The target was a Cupin 2 conserved barrel domain-containing protein.

Target sequence: MAADAVQVAPDAYKVLFENDRVRLLEARLQPGATTAMHHHHDNLVYNLADGQAAFTDESGATVEVSLVAGSTMWSPAVDHSTHNTGSTEVRSLIFELKRPASN

Starting antibody Fv, with heavy and light chains each numbered sequentially: VH: QVQLVQSGAEVKKPGSSVKVSCKASGGTDFVLAIHWVRQAPGQGLEWMGIIVITSGKTYYNQRFKGRVTITADESTSTAYMELSSLRSEDTAVYYCARLVYDKKTKSNYIVWGQGTLVTVSS VL: DIVMTQTPLSLSVTPGQPASISCRSSQSLDEINFFAQLHWYLQKPGQSPQLLIYEVSNRASGVPDRFSGSGSGTDFTLKISRVEAEDVGVYYCMQKVKYTLTFGQGTKLEIK

Predicted starting complex, target first:
């Protein structure tokens, strides 16, 4: 899997909270900006602003998404790059679920 | 135009190995990954595995695990598939394939190489 | 492991008549990440597979409008409203999920 999102794109992802179970990120991406390929755990996204983004996985698959303020999106763990294809800042909260510790 | 060009047909003896090359050229985007798929005579398409060219990471169909090795040379945009311990049932056309994203239609599609016939016979 | 099941495995169709091919996935595409894709290919004799329909319902460039795709979840359908002689070949559905490509068994279409 790709390197962690915060390590790869520290200008785009800020850790707001983290413990053994979850990590909450604030995502900010300026118009036209991109990130390199990085990894997220299983996650739920809450969008803070309207926007447009394109996500590309390691296999080259690309999905363009309209982001709506107040909307949510679920994603299993993923390696992807990000591109703000819109004219406004992409702003989202990303709730990452860590794998449970072995019991 | 995006193109995948494969090495030529091969005739091999049982127990030997074959290595097929697939060079990516053309198109408007960087090639991230190459799939390998085979088709035995009169049979359907069977996925063998993928290499992510930039990282060298590979994922294999479990049916081929242990006999297939997929590699790549990022500097030449070339992927290779090596199948070892060949048997007569490995006689097939071997295809490479990649994803392409079309910005106009906002959709993905797969481009195939021309195929490489590998014949395994005594 | 995801299995794609096509029905029927063969069709014999009079020219001008409709044809329909079904593809069923063992796992719902709606429950997989949003990079999941479902495509339809036609392989004419002696050729590599040619894209017909991508992402369920979009016709590839140059594909006649008599071809259409539909479906969601686990069930997907390719329809040919009026079969022509040039439509002969083997039709495959294919699912891309993360790093894996999974193919249906193929449906051979012949002209009666």
């Amino acid at each position: 899997m790709a390197a962690d999102a915060v390590q790869v794109a520290p200008d785009a992802y800020k850790v707001l909270f983290e413990n053994d179970r979850v990590r909450l990120l604030e995502a900010r991406l300026q118009p036209g900006a991109t990130t390199a390929m990085h990894h997220h755990h299983d996650n739920l996204v809450y969008n803070l602003a309207d926007g447009q983004a394109a996500f590309t996985d390691e296999s080259g698959a690309t999905v363009e998404v309209s982001l709506v303020a107040g909307s949510t999106m679920w994603s299993p763990a993923v390696d992807h790059s990000t591109h703000n294809t819109g004219s406004t800042e992409v702003r989202s909260l990303i709730f990452e679920l860590k794998r449970p510790a072995s019991n | 135009q995006v193109q995948l060009v494969q090495s030529g047909a091969e005739v091999k003896k049982p127990g030997s190995s074959v290595k097929v090359s697939c060079k990516a050229s053309g198109g408007t985007d960087f090639v991230l990954a190459i799939h390998w798929v085979r088709q035995a005579p009169g049979q359907g398409l069977e996925w063998m595995g993928i290499i992510v060219i930039t990282s060298g990471k590979t994922y294999y169909n479990q049916r081929f695990k242990g006999r297939v090795t997929i590699t790549a040379d990022e500097s030449t945009s070339t992927a290779y598939m090596e199948l070892s311990s060949l048997r007569s049932e490995d006689t097939a056309v071997y295809y490479c394939a990649r994803l392409v994203y079309d910005k106009k239609t906002k959709s993905n599609y797969i481009v195939w190489g021309q195929g490489t016939l590998v014949t395994v016979s005594s | 492991d995801i299995v794609m099941t096509q029905t029927p495995l063969s069709l014999s169709v009079t020219p001008g008549q409709p044809a329909s091919i079904s593809c069923r996935s063992s796992q719902s595409l709606d429950e997989i990440n949003f990079f999941a894709q479902l495509h339809w290919y036609l392989q004419k004799p002696g050729q590599s597979p040619q894209l017909l329909i991508y992402e369920v319902s979009n016709r590839a460039s140059g594909v006649p409008d008599r071809f259409s795709g539909s479906g969601s979840g686990t069930d997907f359908t390719l329809k040919i409203s009026r079969v022509e002689a040039e439509d002969v070949g083997v039709y495959y559905c294919m699912q891309k999920v993360k790093y894996t490509l999974t193919f249906g068994q193929g449906t051979k279409l012949e002209i009666k």

All structures, and all verdicts on whether binding rose, fell or held, were computed rather than measured.

Round 1 tried heavy L32→I with light N33→G, K96→S and V97→L. Heavy L32 lay against target G60, light N33 grazed target P76, and light V97 had no steady partner. Light K96 formed a salt bridge with target D57 and a hydrogen bond with target S59. The way I saw it, this was a large loss for predicted binding. No reliable pose emerged, perhaps because serine has neither the charge nor the reach of lysine.

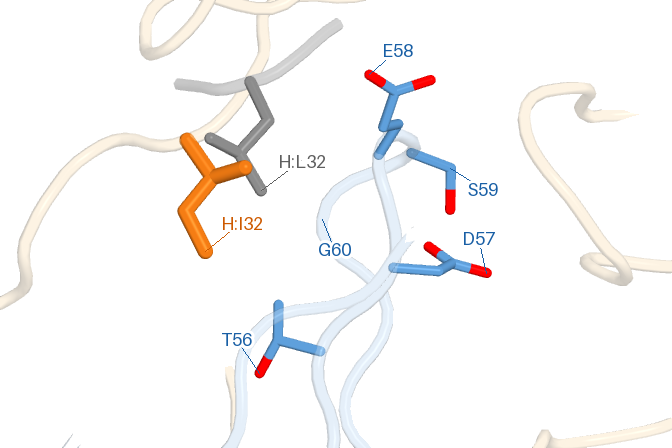
Heavy L32→I beside target T56 to G60, with the old side chain gray, the new one orange and target residues blue. Dashes in these pictures mark polar contacts in a single prediction; the text counts only contacts that most of the models share.

Round 2 made heavy V52→W and N108→W with light Q37→T and K98→I. Heavy V52 rested on target E58, and heavy N108 hydrogen-bonded to the backbone of target T62. Both light residues made only glancing contact. Predicted binding seemed far weaker than for the parent sequence, the best design so far. The antibody could not be placed with confidence, and two bulky tryptophans may have crowded the interface.

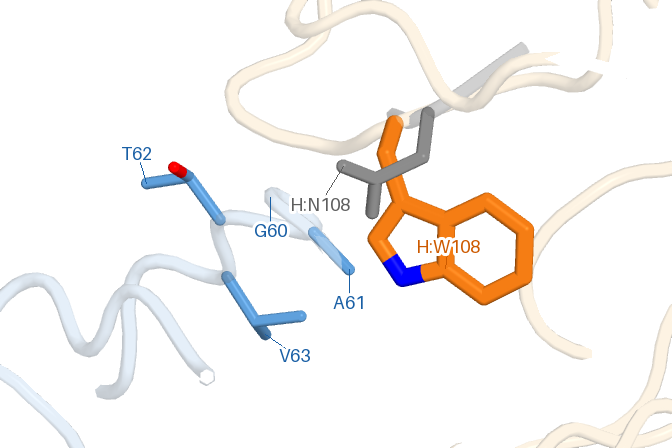
Heavy N108→W beside target G60 to V63.

Round 3 combined heavy L32→I with light N33→G, K96→S and K98→E. Light K96 paired with target D57, which light K98 also brushed. When these replacements were modeled, the complex was strongly destabilized and had no dependable pose. Removing two positive charges and adding a negative one probably suited this acidic patch poorly.

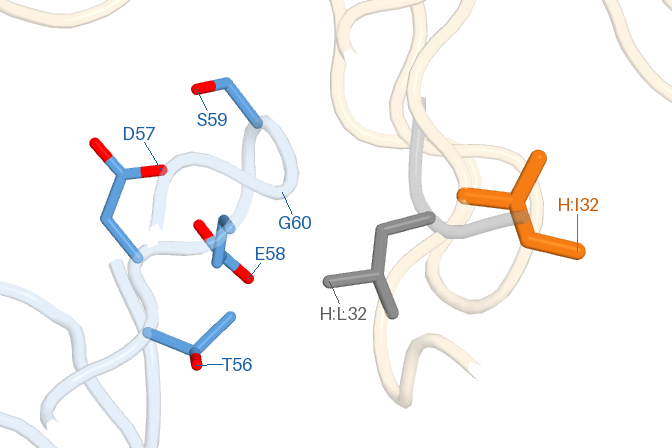
Heavy L32→I overlaid on the parent pose, near target T56 to G60.

Round 4 tested heavy K57→R with light F34→P, F35→Y and A36→T. Heavy K57 skimmed target M1, while light A36 had no steady contact. Both light phenylalanines leaned on target F55 and V63, with light F35 also covering target T56, D57, A61 and V78. The predicted effect on binding was about neutral, and the parent sequence stayed.

Heavy R57 settled against target M1 and gained a salt bridge to target E58. Meanwhile, light Y35 kept only target V63, and light P34 just reached target W74. A better charge pairing may have offset the lost hydrophobic packing.

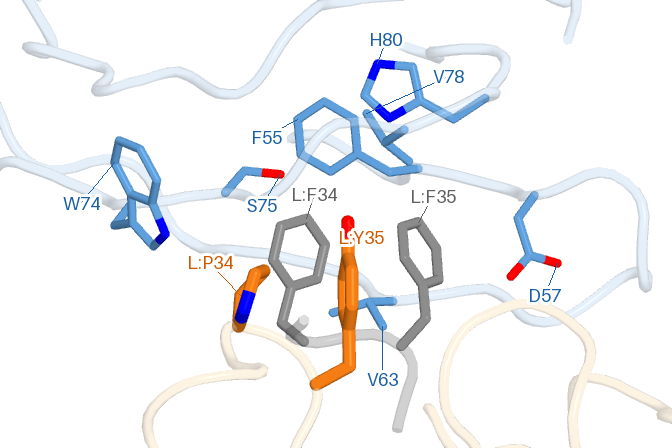
Light F35→Y and F34→P near target F55, V63, W74 and V78.

Round 5 introduced heavy I50→H, L99→I, Y101→I and K106→Y. Heavy I50 and L99 sat against target S59, while heavy Y101 and K106 held target E64 through a hydrogen bond and a salt bridge, respectively. I read the prediction as a large loss for binding. There was no trustworthy pose to inspect, but giving up both partners of target E64 was a plausible cause.

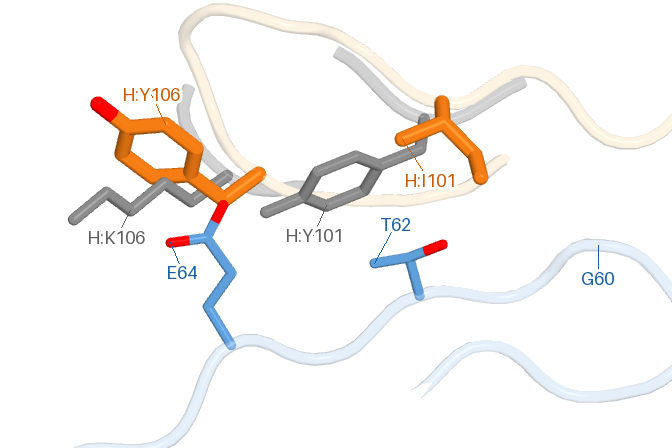
Heavy K106→Y and Y101→I overlaid on the parent pose, near target G60, T62 and E64.

Round 6 made heavy L32→D, S55→A, K57→R and N108→L. The first three originals touched target G60, E58 and M1 respectively, the latter two only faintly, and heavy N108 bonded to the target backbone. Computed binding strength seemed far below that of the parent sequence, and the pose was unresolved. Leucine's side chain cannot hydrogen-bond, and the new aspartate may have been repelled by target D57 and E58.

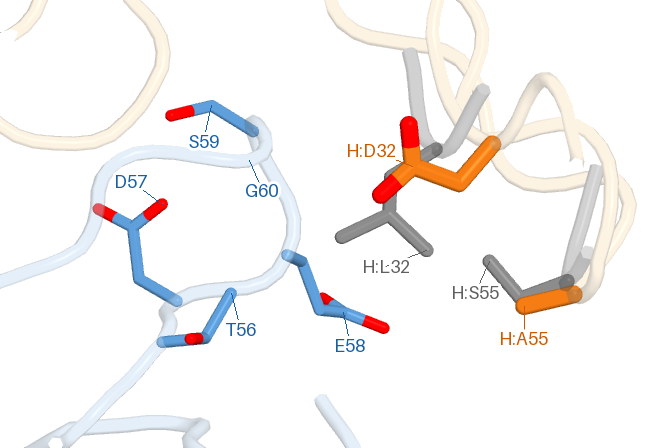
Heavy L32→D and S55→A overlaid on the parent pose, near target T56 to G60.

Round 7 paired heavy I50→R and L99→D with light K96→Q and Y99→F. Both heavy residues pressed on target S59, light K96 bridged to target D57, and light Y99 hydrogen-bonded to target E58. Once modeled, the complex was greatly destabilized, with no convincing arrangement. Charged groups probably fitted badly where hydrophobic ones had packed, and the light replacements removed a charge and a hydroxyl that had engaged the target.

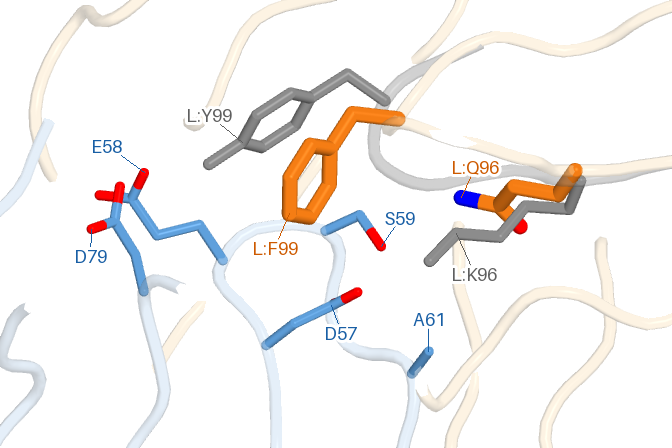
Light Y99→F and K96→Q overlaid on the parent pose, near target D57, E58 and S59.

Round 8 tried heavy L32→E, K57→R and N108→Y with light K96→S. In that order, the old residues met target G60, M1 (faintly), T62 and D57. Judged against the parent sequence, the effect was a steep reduction in predicted binding. The placement was uncertain, but adding an acid while removing the lysine beside target D57 likely worsened the charge match.

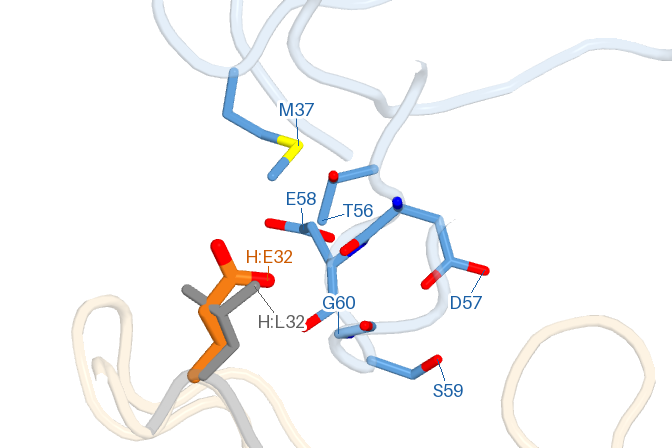
Heavy L32→E overlaid on the parent pose, near target M37 and T56 to G60.

Round 9 brought heavy A33→H and N108→Y together with light F35→S and K98→A. Heavy A33 nestled against target S59, heavy N108 and light F35 both met target A61, and light K98 was peripheral. To my eye, this was a large predicted loss, and no clear pose formed. Larger heavy side chains may have lacked room, while serine could hardly match the broad surface of phenylalanine.

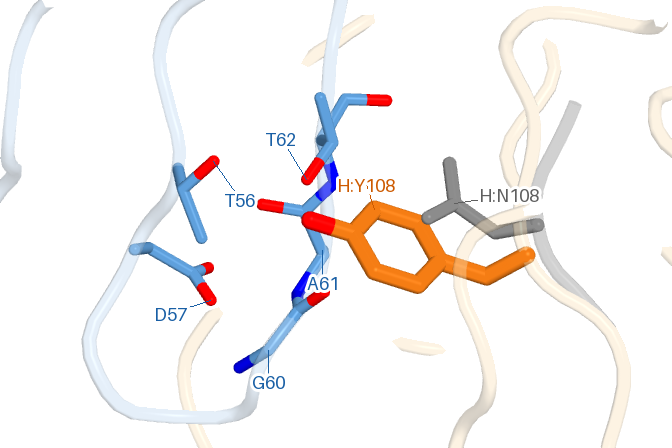
Heavy N108→Y overlaid on the parent pose, near target G60, A61 and T62.

Round 10 tested heavy L32→I, K57→R and L99→I with light F34→I. Heavy L32 touched target G60, heavy K57 grazed target M1, heavy L99 lined target S59 to A61, and light F34 leaned on target F55 and V63. Predicted binding seemed far stronger than before, and this variant became the parent sequence.

Heavy R57 formed a salt bridge with target E58, lay against target M1 and A2, and hydrogen-bonded to the backbone of M1. Heavy I32 added contact with target E58, heavy I99 kept the same partners, and light I34 retained only target V63. The arginine may have paid off here, unlike in round 4, because light F35 stayed intact, though no single replacement could be credited.

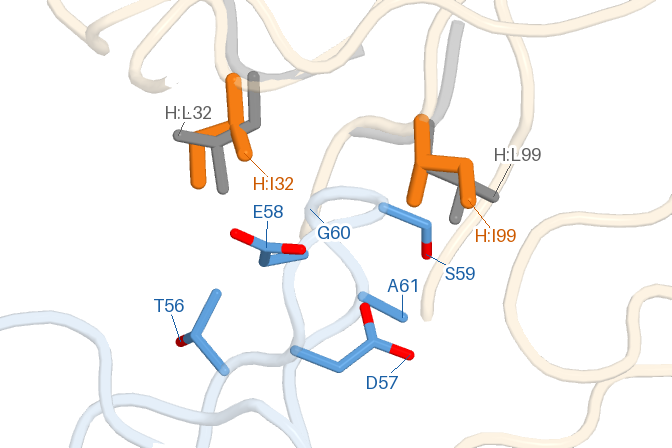
Heavy L32→I and L99→I beside target T56 to A61.

Round 11 made heavy I32→S, I99→L and Y101→S with light F35→Y. The isoleucines flanked target G60, heavy Y101 bonded to target E64, and light F35 covered the patch around target F55 and V63. In the model, the complex was sharply destabilized and lacked a credible pose. Leucine and tyrosine had each been accommodated at those positions before, so I suspected the packing lost with the two serines.

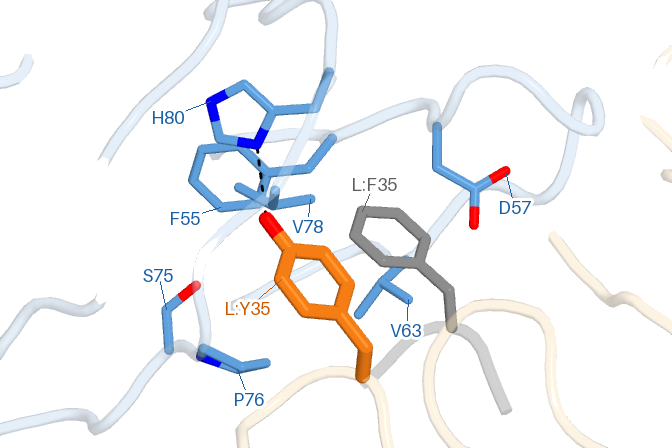
Light F35→Y near target F55, V63, V78 and H80.

Round 12 introduced light N33→V, I34→T, F35→H and K96→S. Light N33 rested on target P76, light I34 and F35 shared target V63, and light K96 held target D57 and S59. The effect on computed binding was a large reduction. Without a reliable structure, I could only infer a cost from losing the salt bridge and putting more polar side chains against a hydrophobic patch.

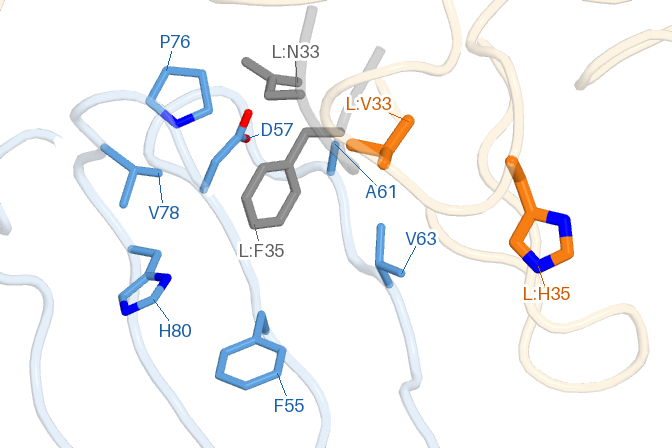
Light F35→H and N33→V overlaid on the parent pose, near target F55, V63 and P76.

Round 13 combined heavy S107→K with light E31→N, I32→G and Y99→N. Heavy S107 and light E31 had no steady partners, light I32 brushed target P76, and light Y99 hydrogen-bonded to target E58 and D79. As I saw it, this was a gain for predicted binding, and all four replacements entered the parent sequence.

Light N99 kept the bond to target E58, while light N31 and G32 skimmed target W74 and P76. Elsewhere, heavy Y59 gained a hydrogen bond to target E58 and light F35 reached target H80, although heavy I32 left target E58 and heavy R57 lost its backbone bond. Heavy K107 made no steady contact. The contacts gave no simple explanation, but a more positive antibody may have suited the acidic site.

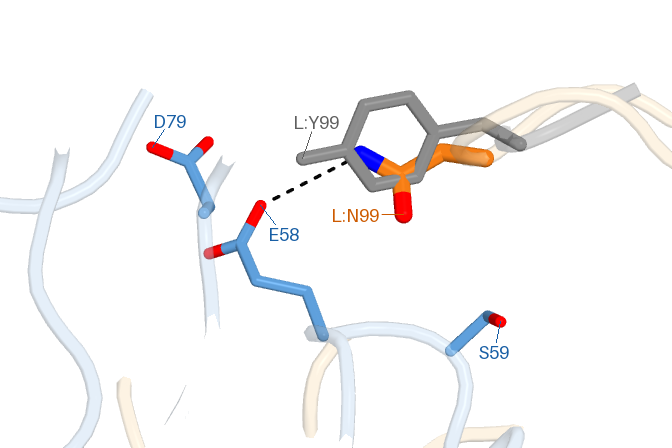
Light Y99→N beside target E58, S59 and D79.

Round 14 tried light N33→G, K96→S, N99→Y and T100→P. Light K96 and N99 engaged target D57 and E58 respectively, light N33 grazed target P76, and light T100 had no lasting contact. Expected binding strength seemed far lower than for the parent sequence. As with every earlier replacement of light K96, no firm pose emerged, which pointed to its salt bridge without isolating it.

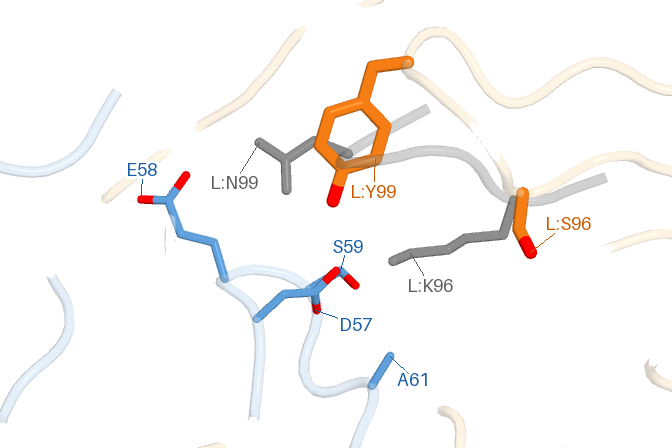
Light K96→S and N99→Y overlaid on the parent pose, near target D57, E58 and S59.

Round 15 paired heavy V52→L and Y59→T with light K98→D and N99→P. Heavy V52 rested on target E58, heavy Y59 and light N99 hydrogen-bonded to it, and light K98 lay at the edge of target D57. When this set was modeled, the complex was severely destabilized.

Light D98 bonded to the backbone of target E58 but put its negative charge close to target D57, E58 and D79. Heavy T59 and light P99 lost their predecessors' hydrogen bonds. Repulsion and missing bonds probably outweighed new contacts, such as heavy L52 against target M37.

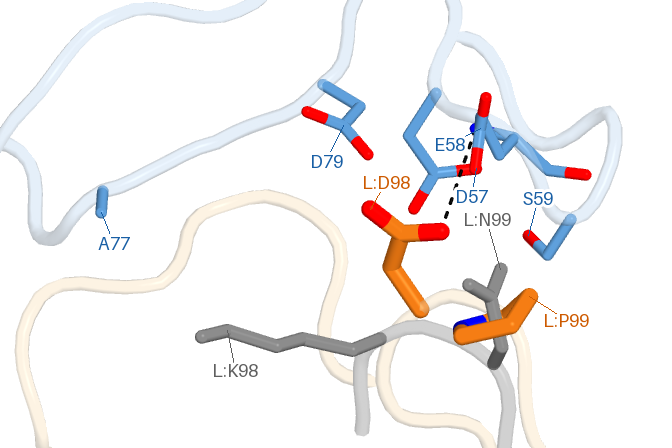
Light K98→D and N99→P near target D57, E58 and D79.

Round 16 made heavy V52→D, Y59→R and Y101→D with light F35→M. Heavy V52 and Y59 met target E58, heavy Y101 bonded to target E64, and light F35 covered a patch including target F55, V63 and H80. Relative to the parent sequence, the effect was a major drop in predicted binding. No pose was dependable, plausibly because each new aspartate occupied a position that had faced a target glutamate.

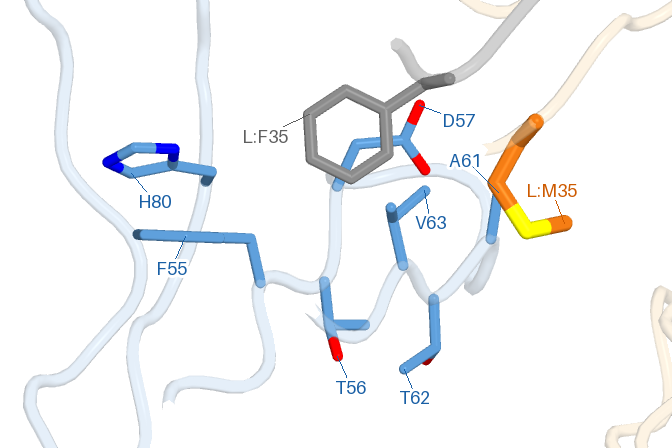
Light F35→M overlaid on the parent pose, near target F55, V63 and H80.

Round 17 tested heavy R57→K with light G32→L, I34→P and N99→Y. Heavy R57 and light N99 engaged target E58, light G32 skimmed target W74 to P76, and light I34 sat on target V63. I took the result as a large loss for modeled binding.

Heavy K57 bonded to the backbone of target M1 but made no salt bridge. Light L32 had no steady contact, light P34 only grazed the target, and light Y99 still bonded to target E58. Lysine apparently could not stand in for arginine's longer, forked side chain, though looser light-chain packing may also have mattered.

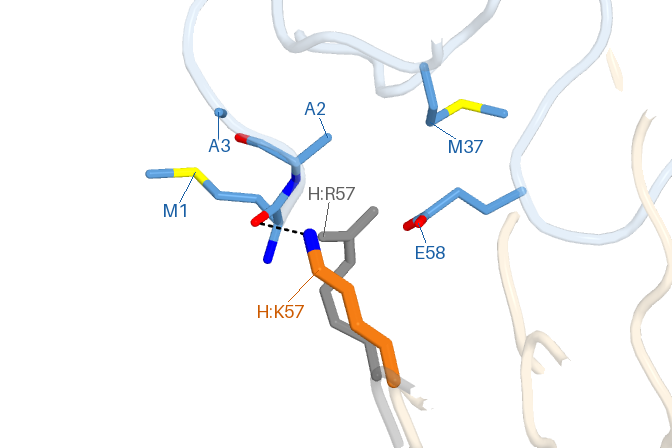
Heavy R57→K near target M1, A2 and E58.

Round 18 combined heavy R57→M with light G32→T, I34→Q and K98→F. Heavy R57 spanned target M1, A2 and E58, light I34 met target V63, and light G32 and K98 made only slight contact. Predicted binding seemed much weaker than for the parent sequence.

Heavy M57, light T32 and light Q34 scarcely reached the target, while light F98 settled on target P76 and V78. That new packing probably could not repay the lost salt bridge and the weaker hold on target V63.

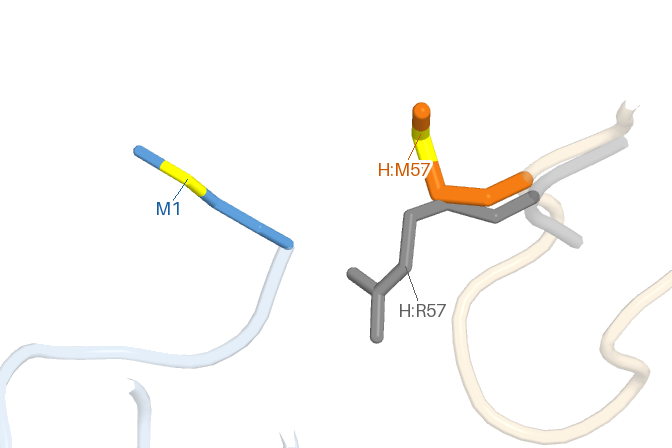
Heavy R57→M near target M1, with the old binder laid onto the new pose.

The best design overall came from round 13, with predicted binding far better than at the start. It carried heavy L32→I, K57→R, L99→I and S107→K, plus light E31→N, I32→G, F34→I and Y99→N.

Its sequence: VH: QVQLVQSGAEVKKPGSSVKVSCKASGGTDFVIAIHWVRQAPGQGLEWMGIIVITSGRTYYNQRFKGRVTITADESTSTAYMELSSLRSEDTAVYYCARIVYDKKTKKNYIVWGQGTLVTVSS VL: DIVMTQTPLSLSVTPGQPASISCRSSQSLDNGNIFAQLHWYLQKPGQSPQLLIYEVSNRASGVPDRFSGSGSGTDFTLKISRVEAEDVGVYYCMQKVKNTLTFGQGTKLEIK

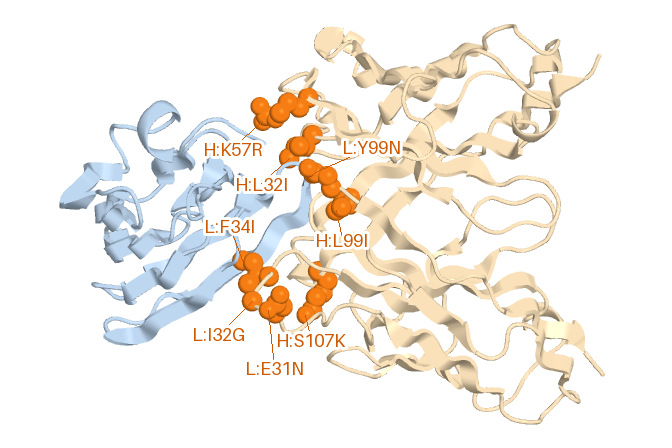
The whole final complex, with the target pale blue, the binder pale orange and side chains that differ from the start as orange spheres.

The predictions favored a binder that met this target's acids with positive charges and hydrogen bonds. That meant lysine at light 96 for target D57 and S59; arginine at heavy 57, tyrosine at heavy 59 and a donor such as asparagine at light 99 for target E58; and heavy Y101 and K106 for target E64. Heavy N108 supplied a compact amide for the backbone of target T62.

Around those bonds, they favored modestly sized hydrophobic residues at heavy 32, 33, 50, 52 and 99 against target E58 to A61, with light I34 on target V63 and an aromatic ring at light 35 over target F55, V63 and V78. Since replacements always came in groups, each preference remained an inference. The predictions argued against acids facing target D57, E58 or E64, bulky residues at heavy 108, and giving up light K96 or heavy R57.